Changes to an antibody Fv against a polymerase beta nucleotidyltransferase domain-containing protein

The target is a polymerase beta nucleotidyltransferase domain-containing protein from the Patescibacteria group.

Target sequence (residues cited without a prefix): MIKRKYLKEITKTICRIQPNKNAQFFIYGSSLIKKRFGDVDLGIMGDVKKVDIIKLKEEFTNSTLPYFVDVVNFNTASKAFKENVFNKKIVWIKP

Starting Fv (heavy chain H: and light chain L:, each numbered sequentially): VH: EVQLQQSGPVLVKPGASVKISCKASGYIFTVYAMHWVRQSNGKSLEWIGRIEPSKGSTSYKHNFKDKASLTVDKSSSTAYMELHSLTSEDSAVYYCARVLLDYWGQGTTLTVSS VL: QAVVTQESALTTSPGETVTLTCRSSTGEDAEDQRFNWVQEKPDHLFTGLIAGTSRRLPGVPARFSGSLIGDKAALTITGAQTEDEAIYFCALMHGDLLVFGGGTKLTVL

Modelled complex:
Amino acid sequence: MIKRKYLKEITKTICRIQPNKNAQFFIYGSSLIKKRFGDVDLGIMGDVKKVDIIKLKEEFTNSTLPYFVDVVNFNTASKAFKENVFNKKIVWIKP
Amino acid sequence: EVQLQQSGPVLVKPGASVKISCKASGYIFTVYAMHWVRQSNGKSLEWIGRIEPSKGSTSYKHNFKDKASLTVDKSSSTAYMELHSLTSEDSAVYYCARVLLDYWGQGTTLTVSS
Amino acid sequence: QAVVTQESALTTSPGETVTLTCRSSTGEDAEDQRFNWVQEKPDHLFTGLIAGTSRRLPGVPARFSGSLIGDKAALTITGAQTEDEAIYFCALMHGDLLVFGGGTKLTVL
């Protein structure tokens, strides 16, 4: 499971890009369930600018976190994928 | 295709400074930080530092803070490493590598000869 | 200062499974550390294999995998091939610092 200090760092990174008020951010996937994981999946939905997605990918690509943060745009994801994700544990991030 | 093309081999005397270039192509230069690494004795790798091209921000291994200066030219997608006050112990092959260590330059051989 | 320790050399044969290991001296749990694996082939040809401990980089053959085994990072080659003969470096991301191991020379006979 992802440690609180890394959730705080991910939250700070999101705050730095100054997203639109109606943009929504959440953690999903194995980092919330497994003892050991390699990646953190960050879902983005709502009023999200393309430039902000690129900035987030840049920030996480260059970060010192012990794992990758994969940024996934749920506005363009398949309905089946979204249902599978939201039927499992998620953690909302409030910037 | 991602490529990192480094400047050619350099032969200098002790006390000199040199500037090694690393020209990037095949990706958006500003999205990926660049590491600089040297290889001595044909095996050991030593990290020197990294630079984030978008901001120019740098981090160095502490013993290289006074030895190396990292810069970028965003307009030419080129990273630079300047090495100062060279001694024979600085003779090595120097590499640029993208932050994921996924793509590496071909290496620049530096020979410091008294 | 962190130290990264690797086997100096390993020998395997074509078709066999071989595992290279990487241990840091930090005392931190391996899950809080980021390990990368890099292959050096003759004439200073460096190629990334694994980033972030377990992510296989694009274009890397599926026989290469990264994992954690106890307190170590591991690179496993399932069904080694003769072209896998190379030196393999482990790199640890520790804070802002990147630390390389001494490299493992893999011989495939």

All structures and binding outcomes described here are computed predictions, not measurements.

The first mutant is H:L100V + L:R55P, with the starting design as parent. Both original residues rest against target Phe68, and L:Arg55 also forms salt bridges with Asp39 and Asp70. Predicted target engagement is greatly reduced, and the parent is kept. The mutant cannot be placed reliably on the target. Shortening one Phe68 partner while removing the other's positive charge may undermine this patch.

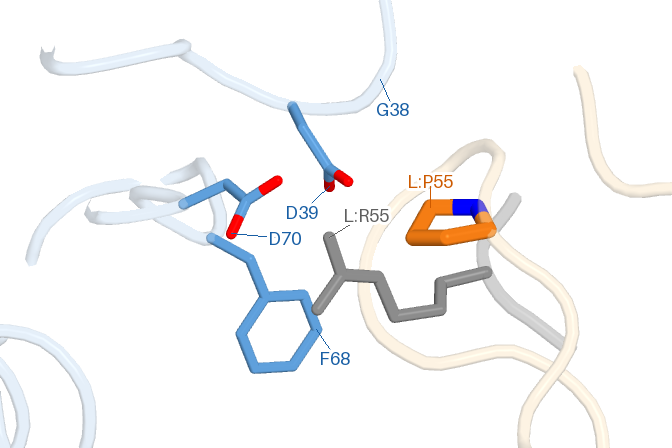
L:R55P near target Asp39, Phe68 and Asp70, with the old side chain in gray, the new one in orange and target residues in blue. Dashes in these pictures mark polar contacts in a single prediction; the text goes by what most predictions agree on, which may be fewer bonds.

In L:G95V + L:D96Q, both original CDR-L3 residues only graze target Thr64. Predicted affinity roughly matches that of the parent, which stays. L:Val95 has no persistent contact and L:Gln96 still grazes Thr64, suggesting that these side chains contribute little.

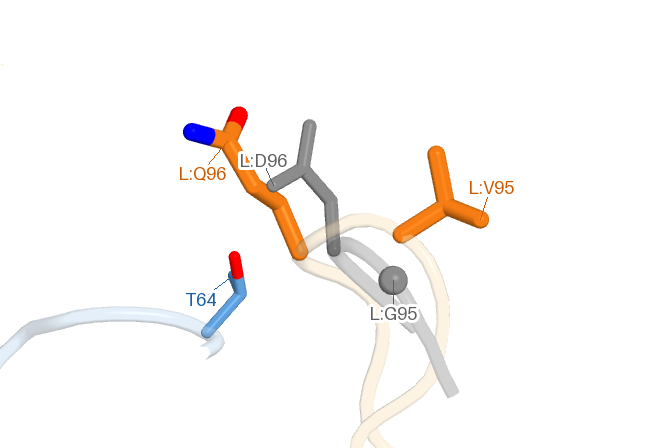
L:G95V + L:D96Q beside target Thr64.

H:V31I + H:L100M alters H:Val31, which lies against target Glu58 and hydrogen-bonds through its backbone to Asn62, and H:Leu100, which contacts Phe68. The model indicates that the pair probably leaves the Fv binding more tightly, and this mutant becomes the parent. H:Ile31 keeps the backbone bond and now meets Ile54 and Thr61, while H:Met100 stays on Phe68. Longer hydrophobic side chains may fit these surfaces better, although neither change is tested alone.

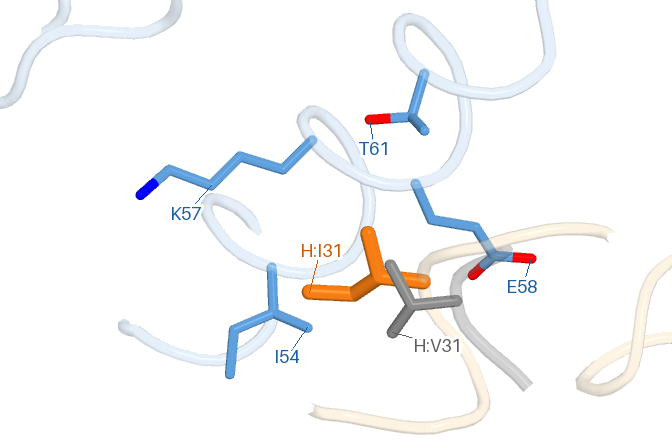
H:V31I among target Ile54, Lys57, Glu58 and Thr61.

L:R34E + L:A51K replaces two neighbours of target Phe68: L:Arg34, which also hydrogen-bonds to the Ser63 backbone, and the framework residue L:Ala51. The pair is predicted to be strongly affinity-reducing and is dropped. No dependable pose emerges. Glutamate cannot donate a hydrogen bond as arginine does, and lysine may crowd Phe68, so either could be responsible.

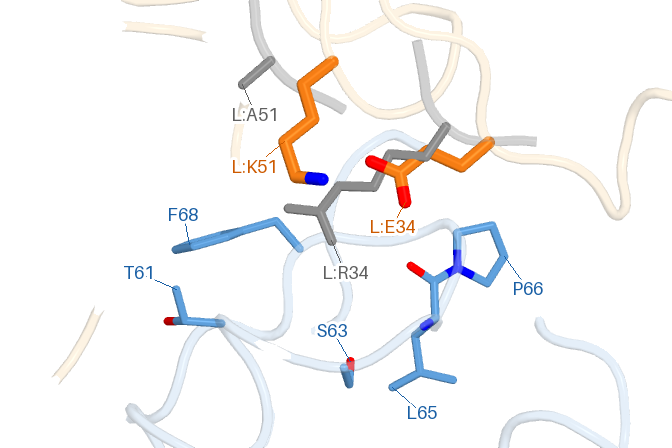
L:R34E + L:A51K with target Ser63, Leu65, Pro66 and Phe68.

H:R50S + L:R34W changes H:Arg50, in marginal contact with target Asn62 in this parent, and L:Arg34, the partner of Ser63 and Phe68. If we introduce both, we expect much looser binding, so the parent remains. The modelled complex is too uncertain to assign contacts. A rigid indole may fit poorly where a flexible arginine reaches the target backbone, though losing H:Arg50 could also matter.

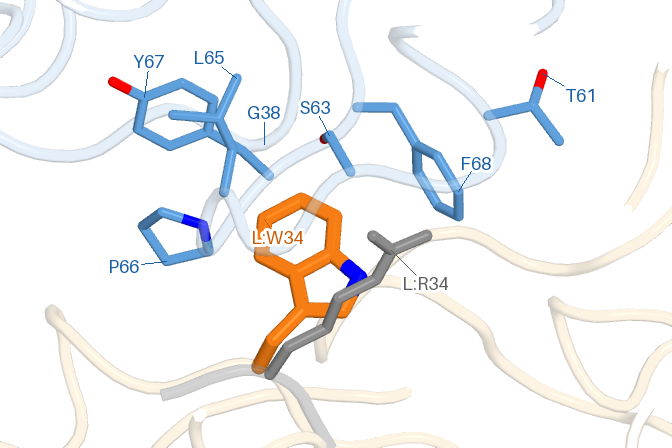
L:R34W laid onto the parent's pose, near target Ser63, Pro66, Tyr67 and Phe68.

L:D32V replaces an aspartate that forms a salt bridge with target Lys3 and a hydrogen bond with Tyr6. The computed effect is reduced engagement, and the change is not kept. L:Val32 only brushes Lys3, Tyr6 and Pro66, and neighbouring L:Glu31 loses its own bridge to Lys3, although H:Glu52 gains contact with Asn62. The carboxylate appears to hold this part of CDR-L1 against the target's basic N-terminal segment, which a nonpolar side chain cannot do.

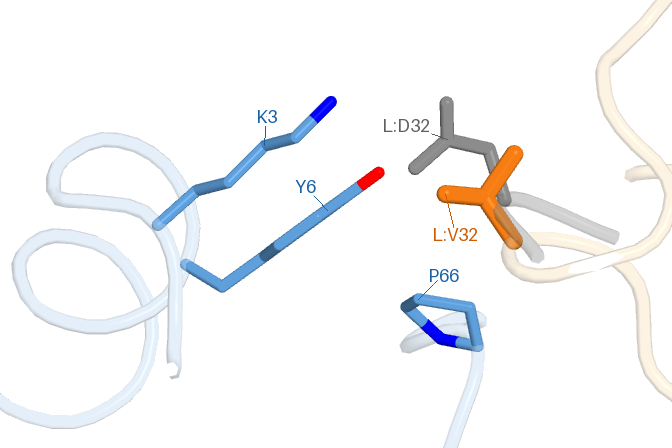
L:D32V facing target Lys3, Tyr6 and Pro66.

H:M100V + L:Q33W changes the methionine on target Phe68 and a glutamine at the edge of Pro66. Predicted affinity falls far below that of the parent, which is retained. H:Val100 still meets Phe68, and L:Trp33 remains marginal to Pro66. L:Asp29 gains a salt bridge to Lys3 and L:Arg34 gains bonds to the Leu65 and Tyr67 backbone, while H:Ile31 leaves Thr61. These contacts do not explain so large a decline, though valine at H:100 also features in the first mutant.

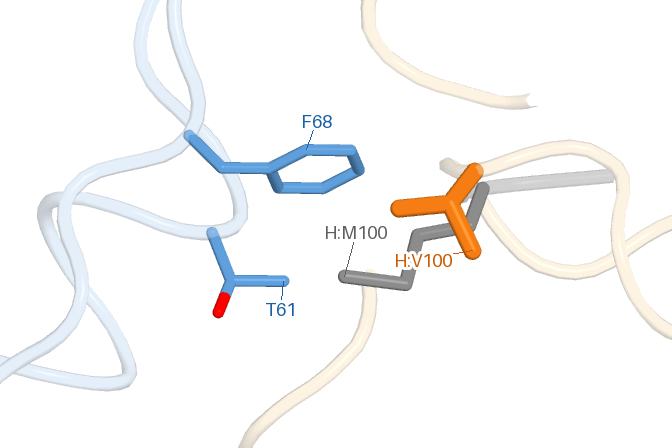
H:M100V beside target Thr61 and Phe68.

In L:Q33Y + L:R34M, the original glutamine skims target Pro66, and the arginine engages the Ser63 backbone and Phe68. The pair probably leaves the Fv binding far less tightly, according to the model, and is set aside. L:Tyr33 still only skims Pro66. L:Met34 lies against Tyr67 and Phe68 without the hydrogen bond, and H:Ile31 loses Thr61. Nonpolar contact seems a poor substitute for arginine's bond, but an aromatic residue at L:33 may carry its own cost.

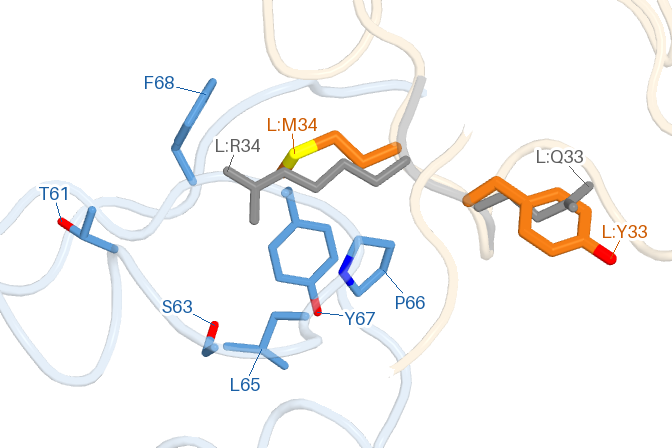
L:Q33Y + L:R34M near target Ser63, Pro66, Tyr67 and Phe68.

L:G52Y adds a side chain to a CDR-L2 glycine that scarcely reaches target Phe68. The change is predicted to be affinity-enhancing and enters the parent. L:Tyr52 packs against Tyr67 and Phe68, and H:Glu52 gains contact with Asn62. The ring probably fills open space beside the target's aromatic pair, outweighing the loss of the L:Ala51 contact with Phe68 and the L:Arg55 bridge to Asp70.

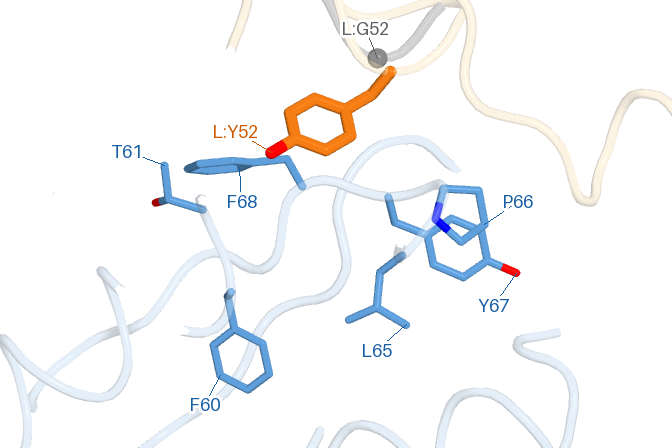
L:G52Y with target Phe60, Pro66, Tyr67 and Phe68.

H:T30F + L:R55K replaces a threonine that grazes target Glu58 and the arginine that engages Asp39 and Phe68. With both introduced, we expect roughly steady binding, and the parent is unchanged. L:Lys55 preserves both of arginine's contacts. H:Phe30 reaches Ile54, but H:Ile31 loses Lys57 and Thr61, so the loop may simply trade one contact for another.

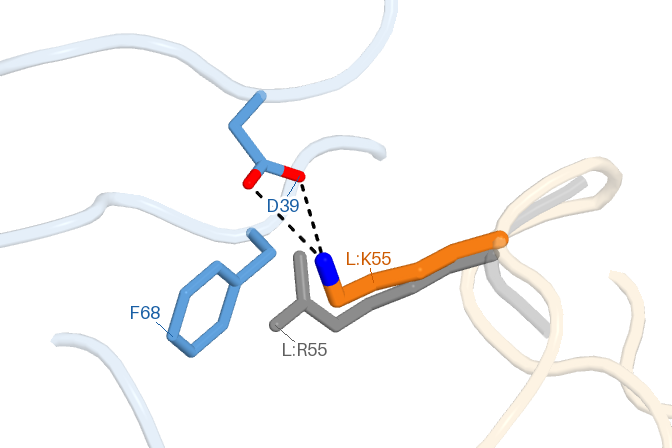
L:R55K beside target Asp39 and Phe68.

H:I31V + L:R55K shortens the isoleucine lying on target Ile54, Lys57 and Thr61, and again replaces the arginine at Asp39 and Phe68. Computed affinity is about level with that of the parent, which stays. H:Val31 contacts Lys57 and Glu58 and keeps its backbone bond to Asn62, while L:Lys55 holds Asp39 and Phe68. Either branched residue seems acceptable at H:31, which cautions against crediting the earlier gain to isoleucine alone.

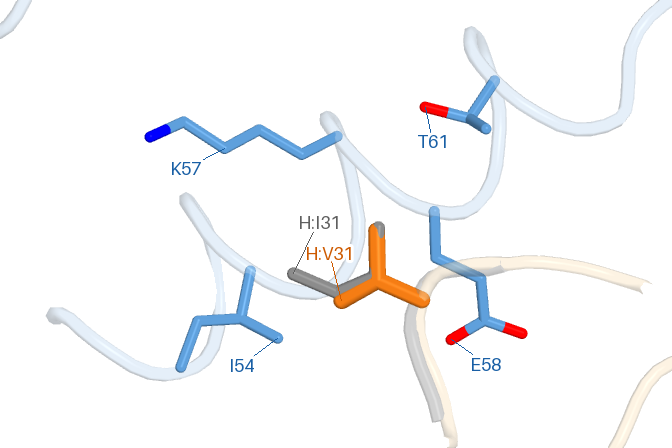
H:I31V among target Ile54, Lys57, Glu58 and Thr61.

H:T30F + L:D96K changes the threonine at the fringe of target Glu58 and an aspartate with no lasting target contact. Predicted engagement improves, and this mutant becomes the parent. H:Phe30 rests on Ile54, and L:Lys96 lightly touches Asn62 and Thr64. A close approach of like charges between H:Glu52 and Glu58 disappears, as do the H:Ile31 contact with Lys57 and the H:Lys55 bridge to Glu59. Reduced repulsion may help, but H:T30F brings no gain in its earlier pairing, and the contacts leave the cause unresolved.

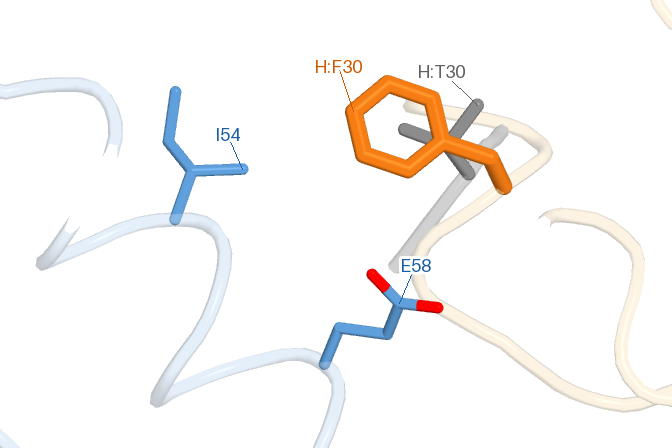
H:T30F next to target Ile54 and Glu58.

L:R55K alone replaces the arginine that bridges to target Asp39 and leans on Phe68. The prediction is that the Fv probably binds about as tightly, and the parent keeps arginine. Lysine makes the same contacts, suggesting that a long, positively charged side chain is sufficient here.

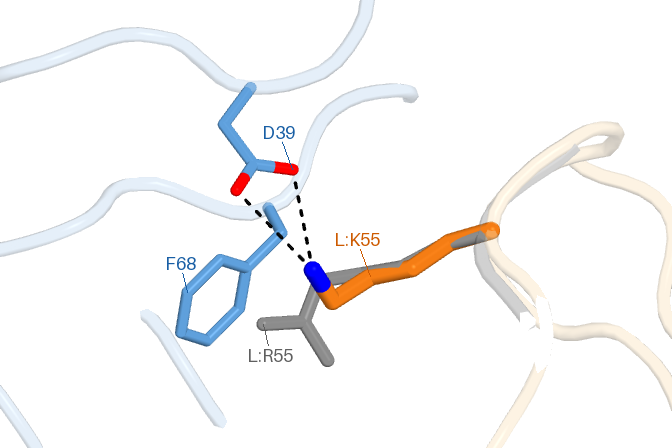
L:R55K with target Asp39 and Phe68.

L:D32Q + L:K96A removes an aspartate that now bridges to target Lys3 and Lys5 and hydrogen-bonds to Tyr6, together with the lysine near Asn62 and Thr64. The pair is modelled as affinity-reducing and is not carried forward. L:Gln32 makes only a hydrogen bond to Lys5, L:Ala96 grazes Thr64, and L:Glu31 and H:Ile31 lose Lys3 and Thr61, respectively. The resemblance to L:D32V points to the missing negative charge, although L:K96A may contribute.

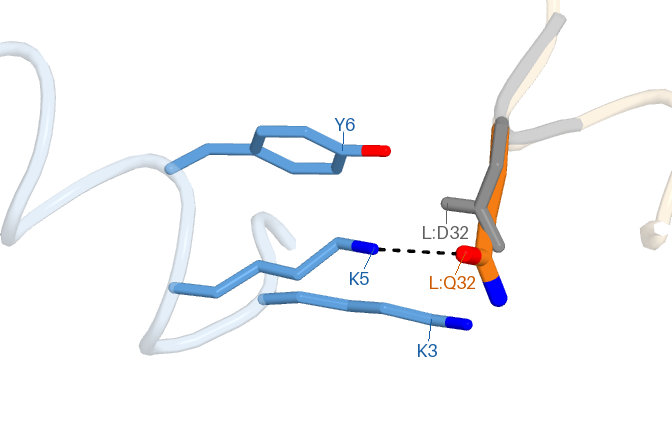
L:D32Q facing target Lys3, Lys5 and Tyr6.

H:A33V enlarges an alanine whose backbone hydrogen-bonds to target Asn62. If we introduce it, we expect much looser binding, and the parent stands. H:Val33 keeps the bond and presses against Asn62, but H:Glu52 loses its packing with Asn62, H:Ile31 with Thr61 and L:Glu31 with Lys3. The H:Lys55 bridge to Glu59 returns. The extra methyl groups probably crowd Asn62 and shift the wider interface.

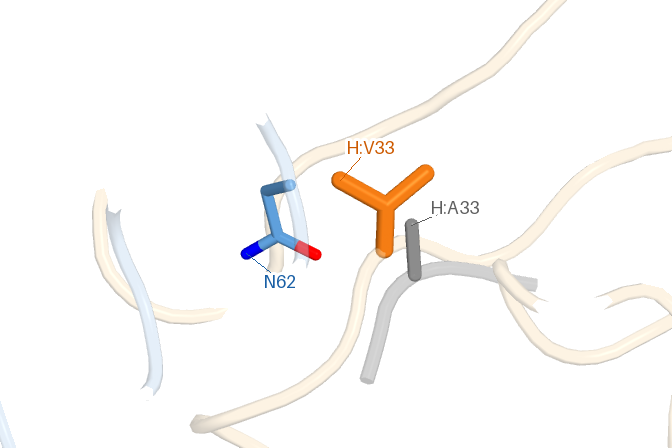
H:A33V beside target Asn62.

H:I31F + H:Y32K replaces the isoleucine on target Ile54, Glu58 and Thr61 and the tyrosine on Thr61. Modelled engagement is sharply reduced, and the parent is retained. Both new residues contact Glu58, H:Lys32 with a salt bridge, and the H:31 backbone bond to Asn62 survives. However, H:Phe30 loses Ile54, H:Glu52 loses Asn62 and H:Ser54 loses its hydrogen bond to Glu58, while H:Lys55 bridges to Glu59 but nears the like-charged Arg16. The heavy-chain loops seem to settle differently on the helix, at a cost the new salt bridges do not repay.

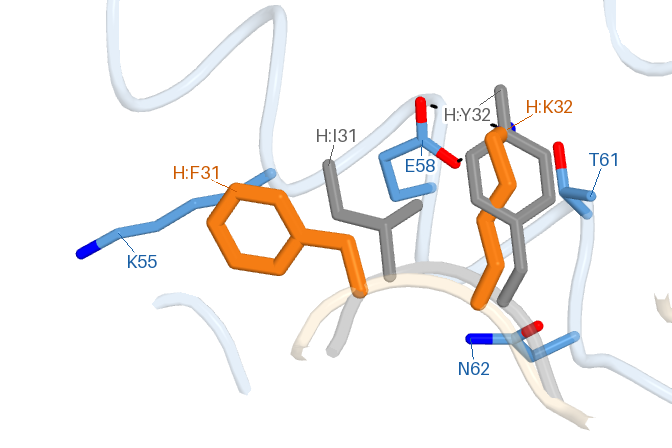
H:I31F + H:Y32K near target Lys55, Glu58, Thr61 and Asn62, with the parent laid onto the mutant's pose.

H:F30R replaces the phenylalanine resting on target Ile54. Predicted affinity is comparable to that of the parent, which is kept. H:Arg30 still contacts Ile54 and adds a salt bridge to Glu58, and H:Ile31 regains Lys57. The new charge pair may only just repay the cost of shedding water.

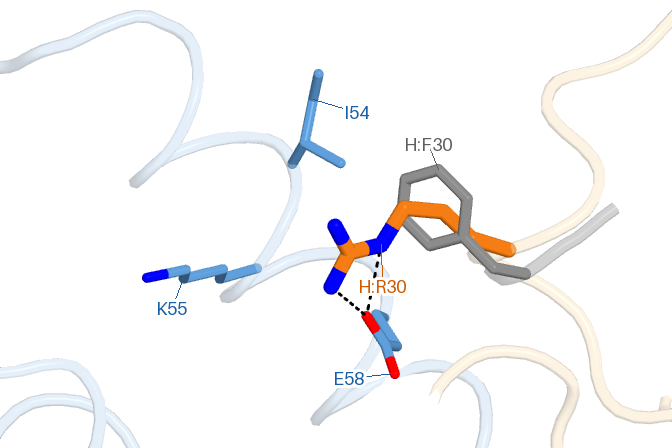
H:F30R with target Ile54, Lys55 and Glu58.

The best design carries H:T30F + H:V31I + H:L100M + L:G52Y + L:D96K. It is predicted to bind far better than the starting Fv, and its interface is modelled with confidence.

Final sequence: VH: EVQLQQSGPVLVKPGASVKISCKASGYIFFIYAMHWVRQSNGKSLEWIGRIEPSKGSTSYKHNFKDKASLTVDKSSSTAYMELHSLTSEDSAVYYCARVMLDYWGQGTTLTVSS VL: QAVVTQESALTTSPGETVTLTCRSSTGEDAEDQRFNWVQEKPDHLFTGLIAYTSRRLPGVPARFSGSLIGDKAALTITGAQTEDEAIYFCALMHGKLLVFGGGTKLTVL

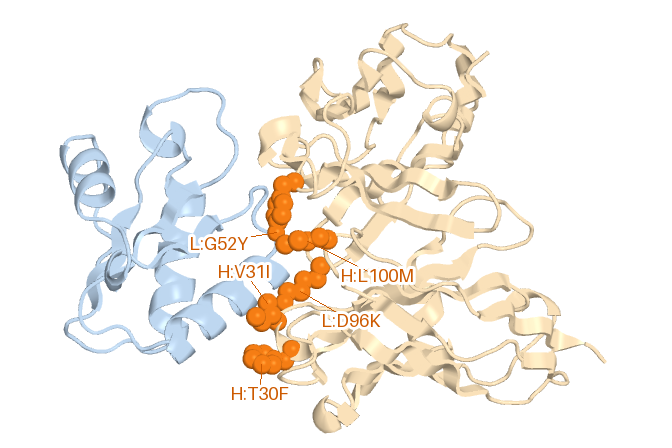
The whole final complex, with the target in pale blue, the Fv in pale orange and side chains that differ from the start as orange spheres.

The predictions favor a binder that engages three regions of this target. At the loop from Ser63 to Phe68, they favor tyrosine at L:52 against Tyr67 and Phe68, the only gain traced to a single change. They also accept arginine or lysine at L:55 opposite Asp39. Paired changes suggest a preference for arginine at L:34, which hydrogen-bonds to the loop's backbone, and a long hydrophobic residue such as methionine at H:100. At the basic N-terminal segment, they favor aspartate at L:32, supported by L:Glu31.

Along the helix from Ile54 to Asn62, the favored arrangement has isoleucine or valine at H:31, tyrosine at H:32 and a small alanine at H:33, with the H:31 and H:33 backbones bonding to Asn62. Position H:30 tolerates phenylalanine or arginine. The predictions argue most directly against enlarging H:33 to valine or neutralizing L:32. With less certain attribution, they also disfavor replacing L:Arg34, valine at H:100, proline at L:55, aromatic residues at L:33, and phenylalanine at H:31 with lysine at H:32. Added contacts appear to help only when the surrounding interface largely holds its fit.